User: The target is an anti-sigma factor antagonist from Streptosporangiaceae: MTSQRQHLPVLAVSATLRDGVSIIHVAGELDLATAPTLRRHLRAATLPSAPPVLIVDVREVSFCDSVGLSELVLALHRSQTGGQRPMLSGQHRSLERPLYRTGLHNAFERHASCDAALRQVGVEAD

The starting binder is an antibody Fv, numbered sequentially along each chain: VH: EVQLQQSGAELVRPGALVKLSCKASGFTVIYVFIHWVKQRPEQGLEWIGWILPFLDNTIYDPRFRGKASITADTSSNTAYLQLSSLTSEDAAVYYCATGLDLLNDDLDYWGQGTTLTVSA VL: DIQMTQSPSSLFASLGGKVTITCKASQDIFNYLAWFQHKPGKGPRLLIHYANELQPGIPSRFSGSGSGRDYSFSISNLEPEDIATYYCLQTNPYDTFGGGTKLEIK

The two are predicted to dock like this:
């Protein structure tokens, strides 16, 4: 076996920039081991120089524990207090109760898809 | 090791105000719910409310609104329960508790309890 | 606000026997229900979470079942250390304890 197979990412995070929007696509597992990767991208997306709208797309998240959820929620809160307009898109039913229990179901804009979120701010989805 | 260390027993006068503390070790309170629970022998366990410190978000059982105030100081890793306008009905053991898990917060860690006595 | 109705309020049972305690929620709580044991002078001890999942270190003679609004908790092969007050707790979306069940063993 090669070390490359042992380094296949369990979490993939990518950023897409659109007219005043930063889109953070999150795919895979959010947990203690992958939280630093997510944190790095989300900190970059919440810098003062970042676009005024932040979309965190979680449609491709396959697993999320409390550490991963905490990183996500902290980043959205940091975005909001920093003057950005954070949005969560593509959330699974498994994230719905934690958002509701924390009171965050009313704290952030939530959209069924990244395309829906983009339409809300007047940016072409394609 | 996860621990919740509560402040010592309190003896207070009716009408007074008291602030109870719950210091966490082995984890940071920032990202978890910290709950407060009232226990009287004949009334059982009563949930007071929780705080989620990084959002400074609190929820209270309606019976404790106006009576209880829950706060946290993340720099000292401590949660607080303040009780105002004390009466004999407030005499109880008070617990702090947490589940350490935003997804499944089932209160599996408890402090040792603080006894509050309200003297006439 | 969700109400939790726990029955019975007290029980007497024999060593080696079995008891069953019920909790009924005023609305569907989707299995977000826990069972606690509370003994004098100690903090409550979590026995079961998510309606039927036993905590590590808890003997298999403790069990939970149910769904929707109706939940049950049973202790089989009762031992003297099982003398306690038992509580259900719903956590969806906030928290409500049941009224408690005081178990006496004779």
């Amino acid at each position: 076996m090669t070390s490359q197979r042992q380094h296949l990412p369990v979490l993939a995070v990518s950023a897409t920039l659109r007219d005043g929007v930063s889109i953070i696509h999150v795919a895979g597992e959010l947990d203690l081991a992958t939280a630093p990767t997510l944190r790095r991208h989300l900190r970059a997306a919440t810098l003062p120089s970042a676009p005024p709208v932040l979309i965190v797309d979680v449609r491709e998240v396959s697993f999320c524990d409390s550490v991963g959820l905490s990183e996500l929620v902290l980043a959205l809160h940091r975005s909001q207090t920093g003057g950005q307009r954070p949005m969560l898109s593509g959330q699974h039913r498994s994230l719905e109760r934690p958002l509701y229990r924390t009171g965050l179901h009313n704290a952030f804009e939530r959209h069924a898809s990244c395309d829906a979120a983009l339409r809300q701010v007047g940016v072409e989805a394609d | 090791e996860v621990q919740l260390q509560q402040s010592g027993a309190e003896l207070v006068r009716p009408g007074a105000l008291v602030k109870l503390s719950c210091k966490a070790s082995g984890f940071t309170v920032i990202y978890v719910f910290i709950h407060w629970v009232k226990q009287r022998p004949e009334q059982g366990l009563e949930w007071i409310g929780w705080i989620l410190p990084f959002l400074d978000n609190t929820i209270y059982d309606p019976r404790f609104r106006g009576k209880a105030s829950i706060t946290a100081d993340t720099s000292s890793n401590t949660a607080y329960l303040q009780l105002s306008s004390l009466t004999s009905e407030d005499a109880a053991v008070y617990y702090c508790a947490t589940g350490l898990d935003l997804l499944n917060d089932d209160l599996d860690y408890w402090g040792q309890g603080t006894t509050l006595t309200v003297s006439a | 606000d969700i109400q939790m109705t726990q029955s019975p309020s007290s029980l007497f049972a024999s060593l080696g026997g079995k008891v069953t305690i019920t909790c009924k929620a005023s609305q569907d709580i989707f299995n977000y229900l826990a069972w606690f044991q509370h003994k004098p002078g100690k903090g409550p001890r979590l026995l079961i979470h998510y309606a039927n999942e036993l905590q590590p270190g808890i003997p298999s003679r403790f069990s939970g079942s149910g769904s929707g609004r109706d939940y049950s908790f049973s202790i089989s092969n009762l031992e003297p250390e099982d003398i306690a007050t038992y509580y259900c707790l719903q956590t969806n979306p906030y928290d409500t304890f049941g009224g408690g069940t005081k178990l006496e063993i004779k």

Where does it sit?

Reply: On a largely helical surface, including target S66, L69, S70, V73, L74 and H77, and a second stretch from R97 to L104. All structures and binding changes here come from computation, not measurement.

User: What do heavy L55I and light N92G do to affinity?

Reply: They raise predicted affinity, and both are carried forward. In CDR-H2, heavy L55 rests against target H77 and L104, whereas the branched isoleucine meets L74 and H77. In CDR-L3, light N92 only grazes target R97, while glycine hydrogen-bonds to target R101 through its backbone, replacing backbone bonds from light T91 and P93. Either change could be responsible.

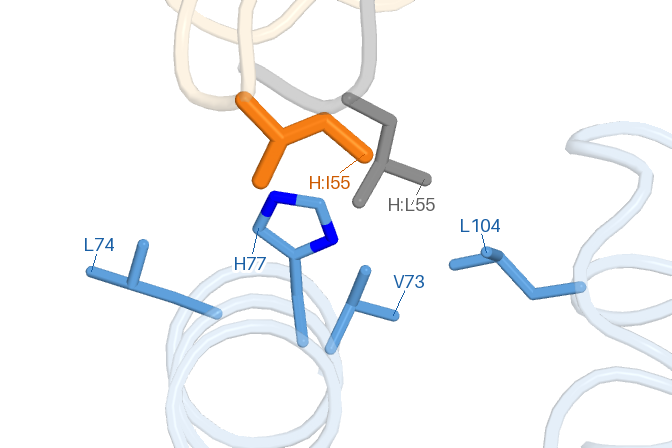
Heavy L55I beside target V73, L74, H77 and L104, with the old side chain gray, the new orange and the target blue. Only one of the repeated predictions is pictured each time, with dashes for its possible hydrogen bonds; the text follows the consensus of the predictions, so the two can differ.

User: Is heavy I55R expected to increase affinity?

Reply: No, a large decrease is expected. Arginine gives up isoleucine's contacts with target L74 and H77 for a hydrogen bond to S70, and heavy Y31, W50 and F54 each lose a contact. A long, charged side chain probably suits this mostly nonpolar patch poorly.

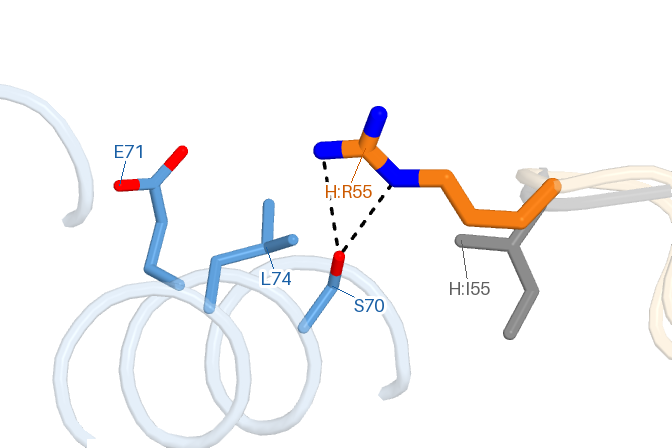
Heavy I55R near target S70, E71 and L74, with the old binder laid onto the new pose.

User: Are heavy F33Q and I55Y neutral together?

Reply: No, they are predicted to be detrimental. In CDR-H1, glutamine trades the ring's packing on target R101 and T102 for a hydrogen bond to the R101 backbone. Heavy Y55 touches target V73 and bonds to the backbone of S70 and L74, but leaves H77. The new bonds may not repay the lost packing.

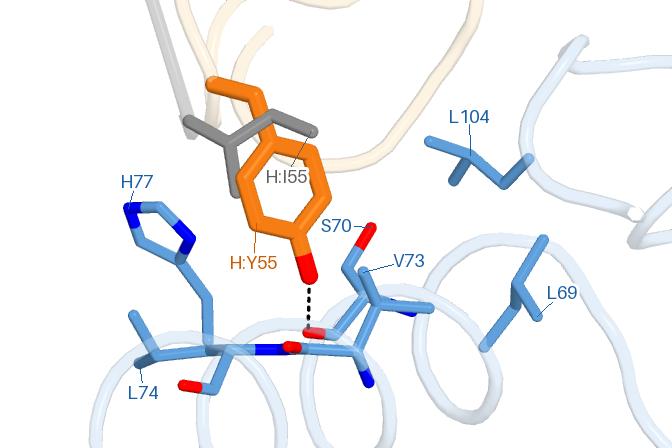
Heavy I55Y among target L69, S70, V73, L74, H77 and L104.

User: What do heavy F54Y and N57L do?

Reply: They lower predicted affinity. In CDR-H2, tyrosine shifts from phenylalanine's place on target V73 and L74 to hydrogen-bond with R39 and E71. Heavy N57 bonds to the target T102 backbone, which a leucine side chain cannot do, and L57 finds no lasting contact.

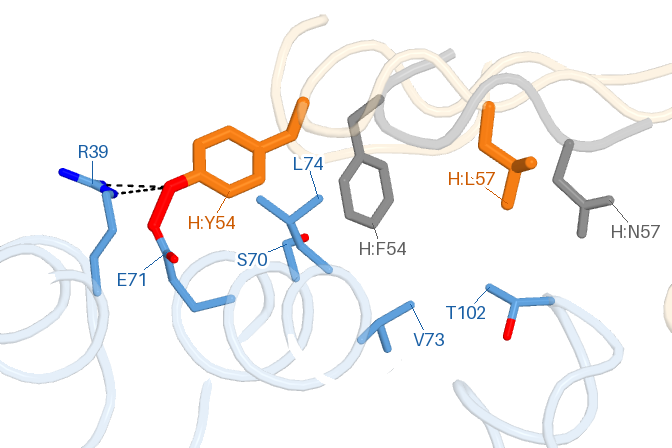
Heavy F54Y and N57L with target R39, S70, E71, V73, L74 and T102.

User: Should heavy H35Y with L103V increase affinity?

Reply: No, a steep drop is expected. Heavy Y35 lies against target R101 and hydrogen-bonds to it, where histidine hardly reaches. In CDR-H3, though, heavy L103 covers target D65, S66, L69 and P98, and valine meets only L69 and S94. Valine may be too short, or tyrosine may crowd its surroundings.

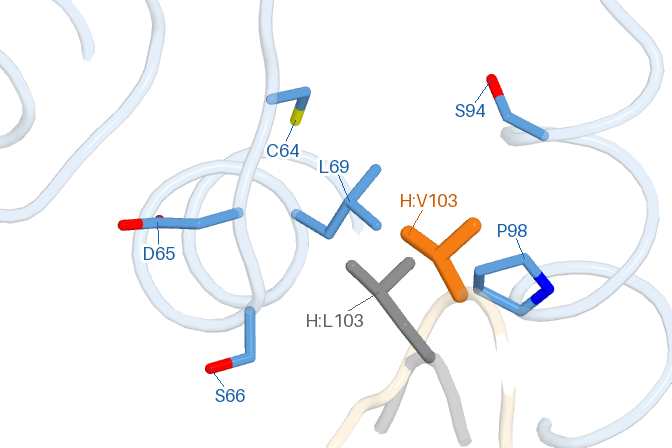
Heavy L103V near target C64, D65, S66, L69, S94 and P98.

User: Is heavy F33H a neutral change?

Reply: No, it is predicted to be beneficial, and joins the best design so far. Histidine loses phenylalanine's contact with target T102, but still lies against R101 and adds a hydrogen bond to its backbone. A polar ring seems to offer both the packing of phenylalanine and the bond seen with glutamine.

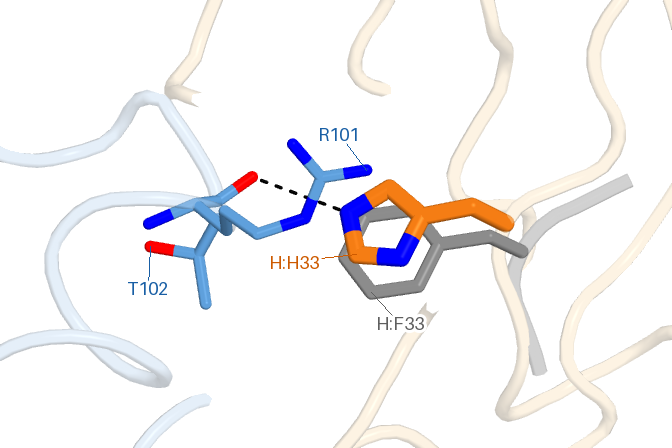
Heavy F33H beside target R101 and T102.

User: What does heavy F54Y do alone?

Reply: Nothing meaningful; predicted affinity holds steady, and it is not kept. Tyrosine again bonds to target R39 and E71, but leaves V73, and heavy H33 loses its bond to target R101. Gains and losses apparently cancel. This points to heavy N57L as the earlier liability, although the background now differs.

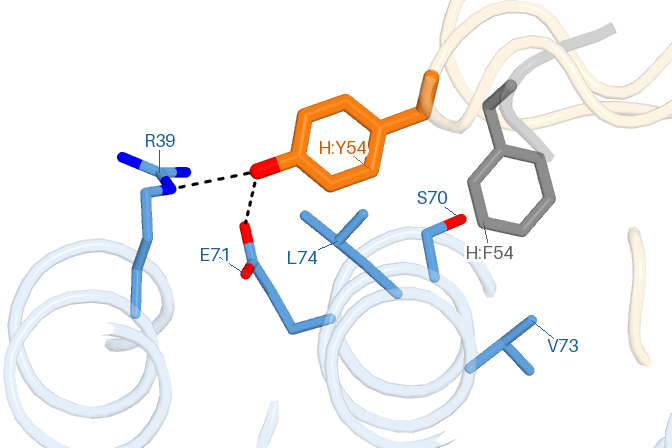
Heavy F54Y with target R39, S70, E71, V73 and L74.

User: Are heavy L52P and F54L expected to increase affinity?

Reply: No, a large decrease is expected. Heavy L54 keeps phenylalanine's contacts with target S70, V73 and L74, but proline loses heavy L52's hold on target T102. Hydrogen bonds from heavy H33 and D101 also disappear. Proline may distort CDR-H2, though it is not tested alone.

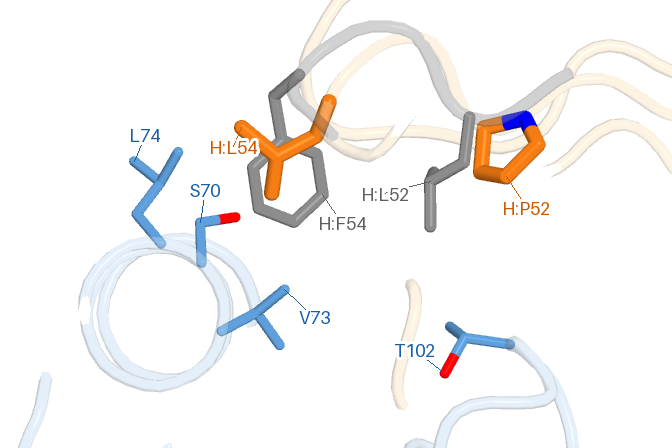
Heavy L52P and F54L near target S70, V73, L74 and T102.

User: Is heavy D101N neutral?

Reply: No, it is predicted to be strongly detrimental. This CDR-H3 aspartate hydrogen-bonds to target S66, while asparagine merely touches it. The two are similar in size, so the charged carboxylate, a stronger hydrogen-bond acceptor, probably matters.

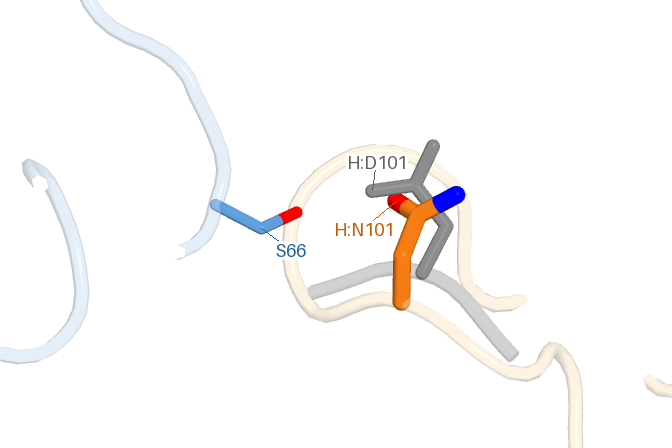
Heavy D101N beside target S66.

User: What do heavy I55L and D105P do?

Reply: They lower predicted affinity. Leucine keeps isoleucine's packing on target V73, L74, H77 and L104, but loses a backbone bond to H77. In CDR-H3, proline replaces heavy D105's salt bridge to target R101 with a backbone bond. That lost charge pair is a plausible cost, even though heavy D106 now pairs with target R97.

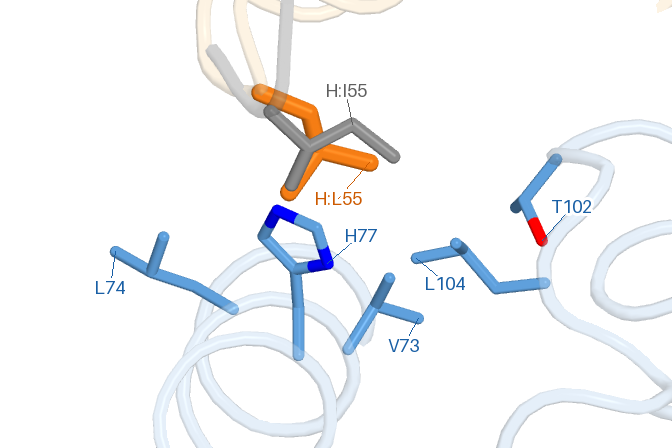
Heavy I55L among target V73, L74, H77, T102 and L104.

User: Should heavy F54L with L103H increase affinity?

Reply: No, a sharp decrease is expected. Of phenylalanine's three target partners, heavy L54 retains only S70. Heavy H103 bonds to the target S94 backbone and keeps D65, L69 and P98, but loses S66. A polar ring may sit poorly against target L69 and P98, and heavy H33's bond to target R101 goes too.

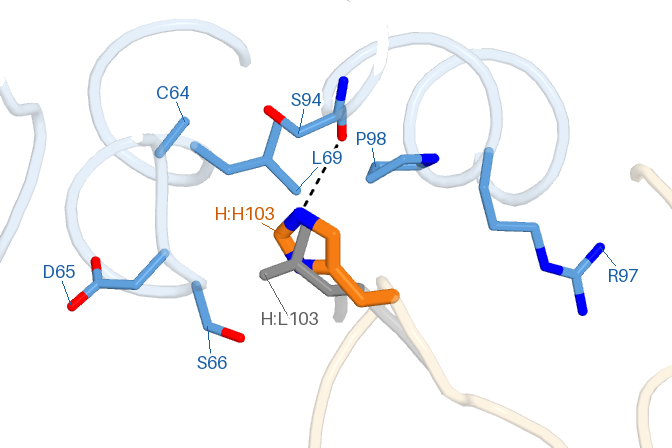
Heavy L103H with target C64, D65, S66, L69, S94, R97 and P98.

User: Are heavy D101Q and light Y32A neutral?

Reply: No, they are predicted to be very detrimental. They remove the carboxylate that bonds to target S66 and the CDR-L1 ring that rests on target R97. The complex cannot be modelled reliably, so the new contacts are unknown and any explanation is tentative.

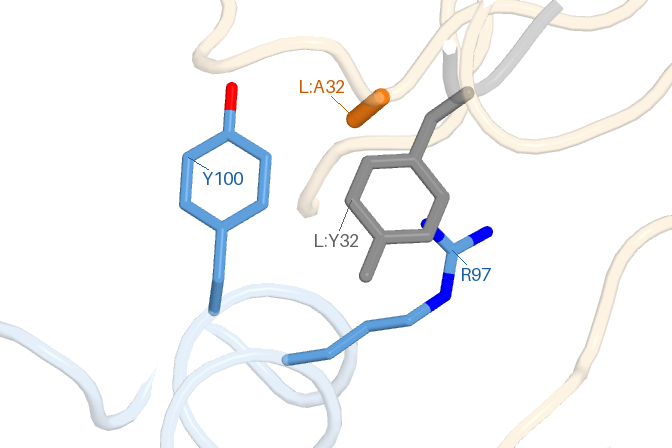
Light Y32A near target R97 and Y100.

User: What do heavy F54L and light P93S do?

Reply: They raise predicted affinity, and both enter the best design so far. Heavy L54 holds target S70 and V73 but releases L74. Light S93 keeps proline's contact with target Y100 and adds a backbone bond to R101. Light T91 gains one too as G92 loses its own, and light Y94 now engages target Y100. Removing proline may let CDR-L3 settle better, though neither change is isolated. Heavy L54 is evidently tolerable, casting more suspicion on its earlier partners, heavy L52P and L103H.

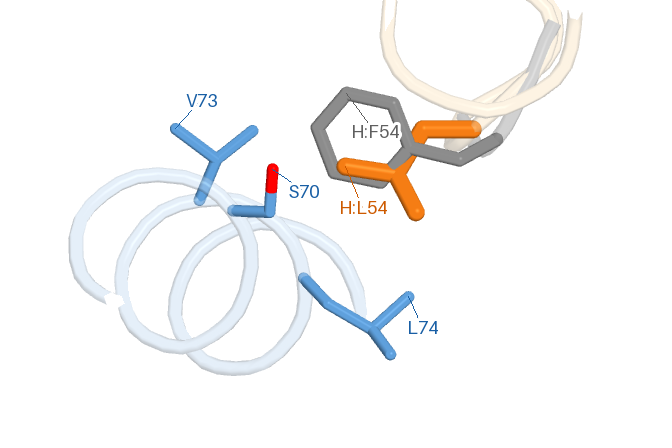
Heavy F54L beside target S70, V73 and L74.

User: Are heavy Y31N and L103F expected to increase affinity?

Reply: No, little change is expected, and neither is kept. Heavy position 31, in CDR-H1, only skims the target with either residue. Heavy F103 keeps leucine's contacts, adds target C64 and L95, and forms a backbone bond to R97, while light Y94 loses its bond to target Y100. The larger hydrophobic residue seems to fit without a net gain.

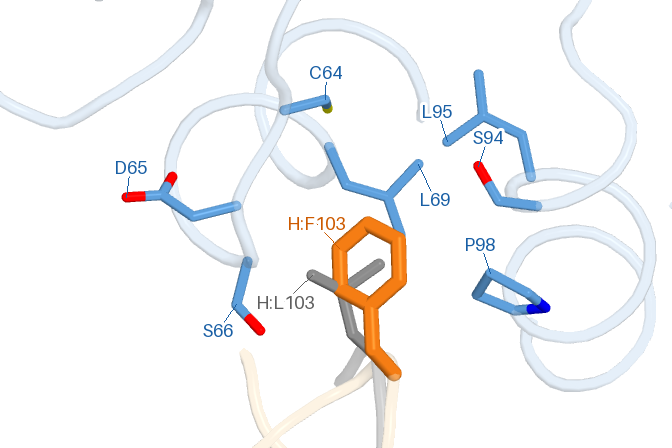
Heavy L103F among target C64, D65, S66, L69, S94, L95 and P98.

User: Are heavy D106E and light Q55E neutral?

Reply: Yes, they are predicted to be neutral, and are not kept. These CDR-H3 and CDR-L2 positions make no consistent target contact before or after, which probably explains it.

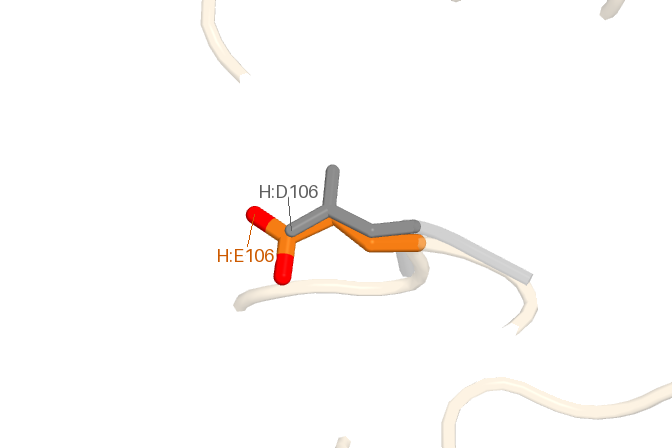
Heavy D106E, with no target residue close enough to draw.

User: Which candidate is best overall?

Reply: The one carrying heavy F33H, F54L and L55I with light N92G and P93S. It has a confidently modelled interface and is predicted to bind far better than the start: VH: EVQLQQSGAELVRPGALVKLSCKASGFTVIYVHIHWVKQRPEQGLEWIGWILPLIDNTIYDPRFRGKASITADTSSNTAYLQLSSLTSEDAAVYYCATGLDLLNDDLDYWGQGTTLTVSA VL: DIQMTQSPSSLFASLGGKVTITCKASQDIFNYLAWFQHKPGKGPRLLIHYANELQPGIPSRFSGSGSGRDYSFSISNLEPEDIATYYCLQTGSYDTFGGGTKLEIK

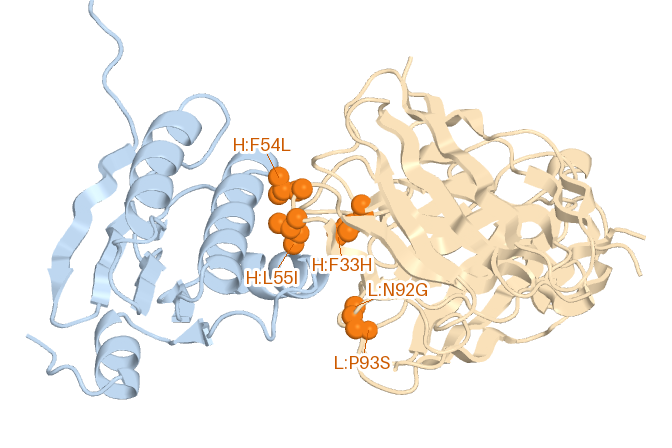
The final complex, with the target pale blue, the binder pale orange and the changed side chains as orange spheres.

User: So what does this target want from a binder?

Reply: The predictions favor surrounding target R101 with a polar ring at heavy 33, salt bridges from heavy D105 and light D95, and backbone bonds from CDR-L3, where glycine and serine at light 92 and 93 appear suitable. Light Y32 covers target R97, and light Y94 covers Y100.

They also favor hydrophobic residues at heavy 54 and 55 against the target's V73 and L74 patch, leucine or phenylalanine at heavy 103, and aspartate at heavy 101 for target S66. Heavy L52 and N57 seem worth keeping for target T102.

The clearest things to avoid are arginine at heavy 55 and asparagine at heavy 101. From paired changes only, proline at heavy 52 or 105 and valine or histidine at heavy 103 also look unfavorable. New hydrogen bonds tend not to help predicted binding when they cost established packing.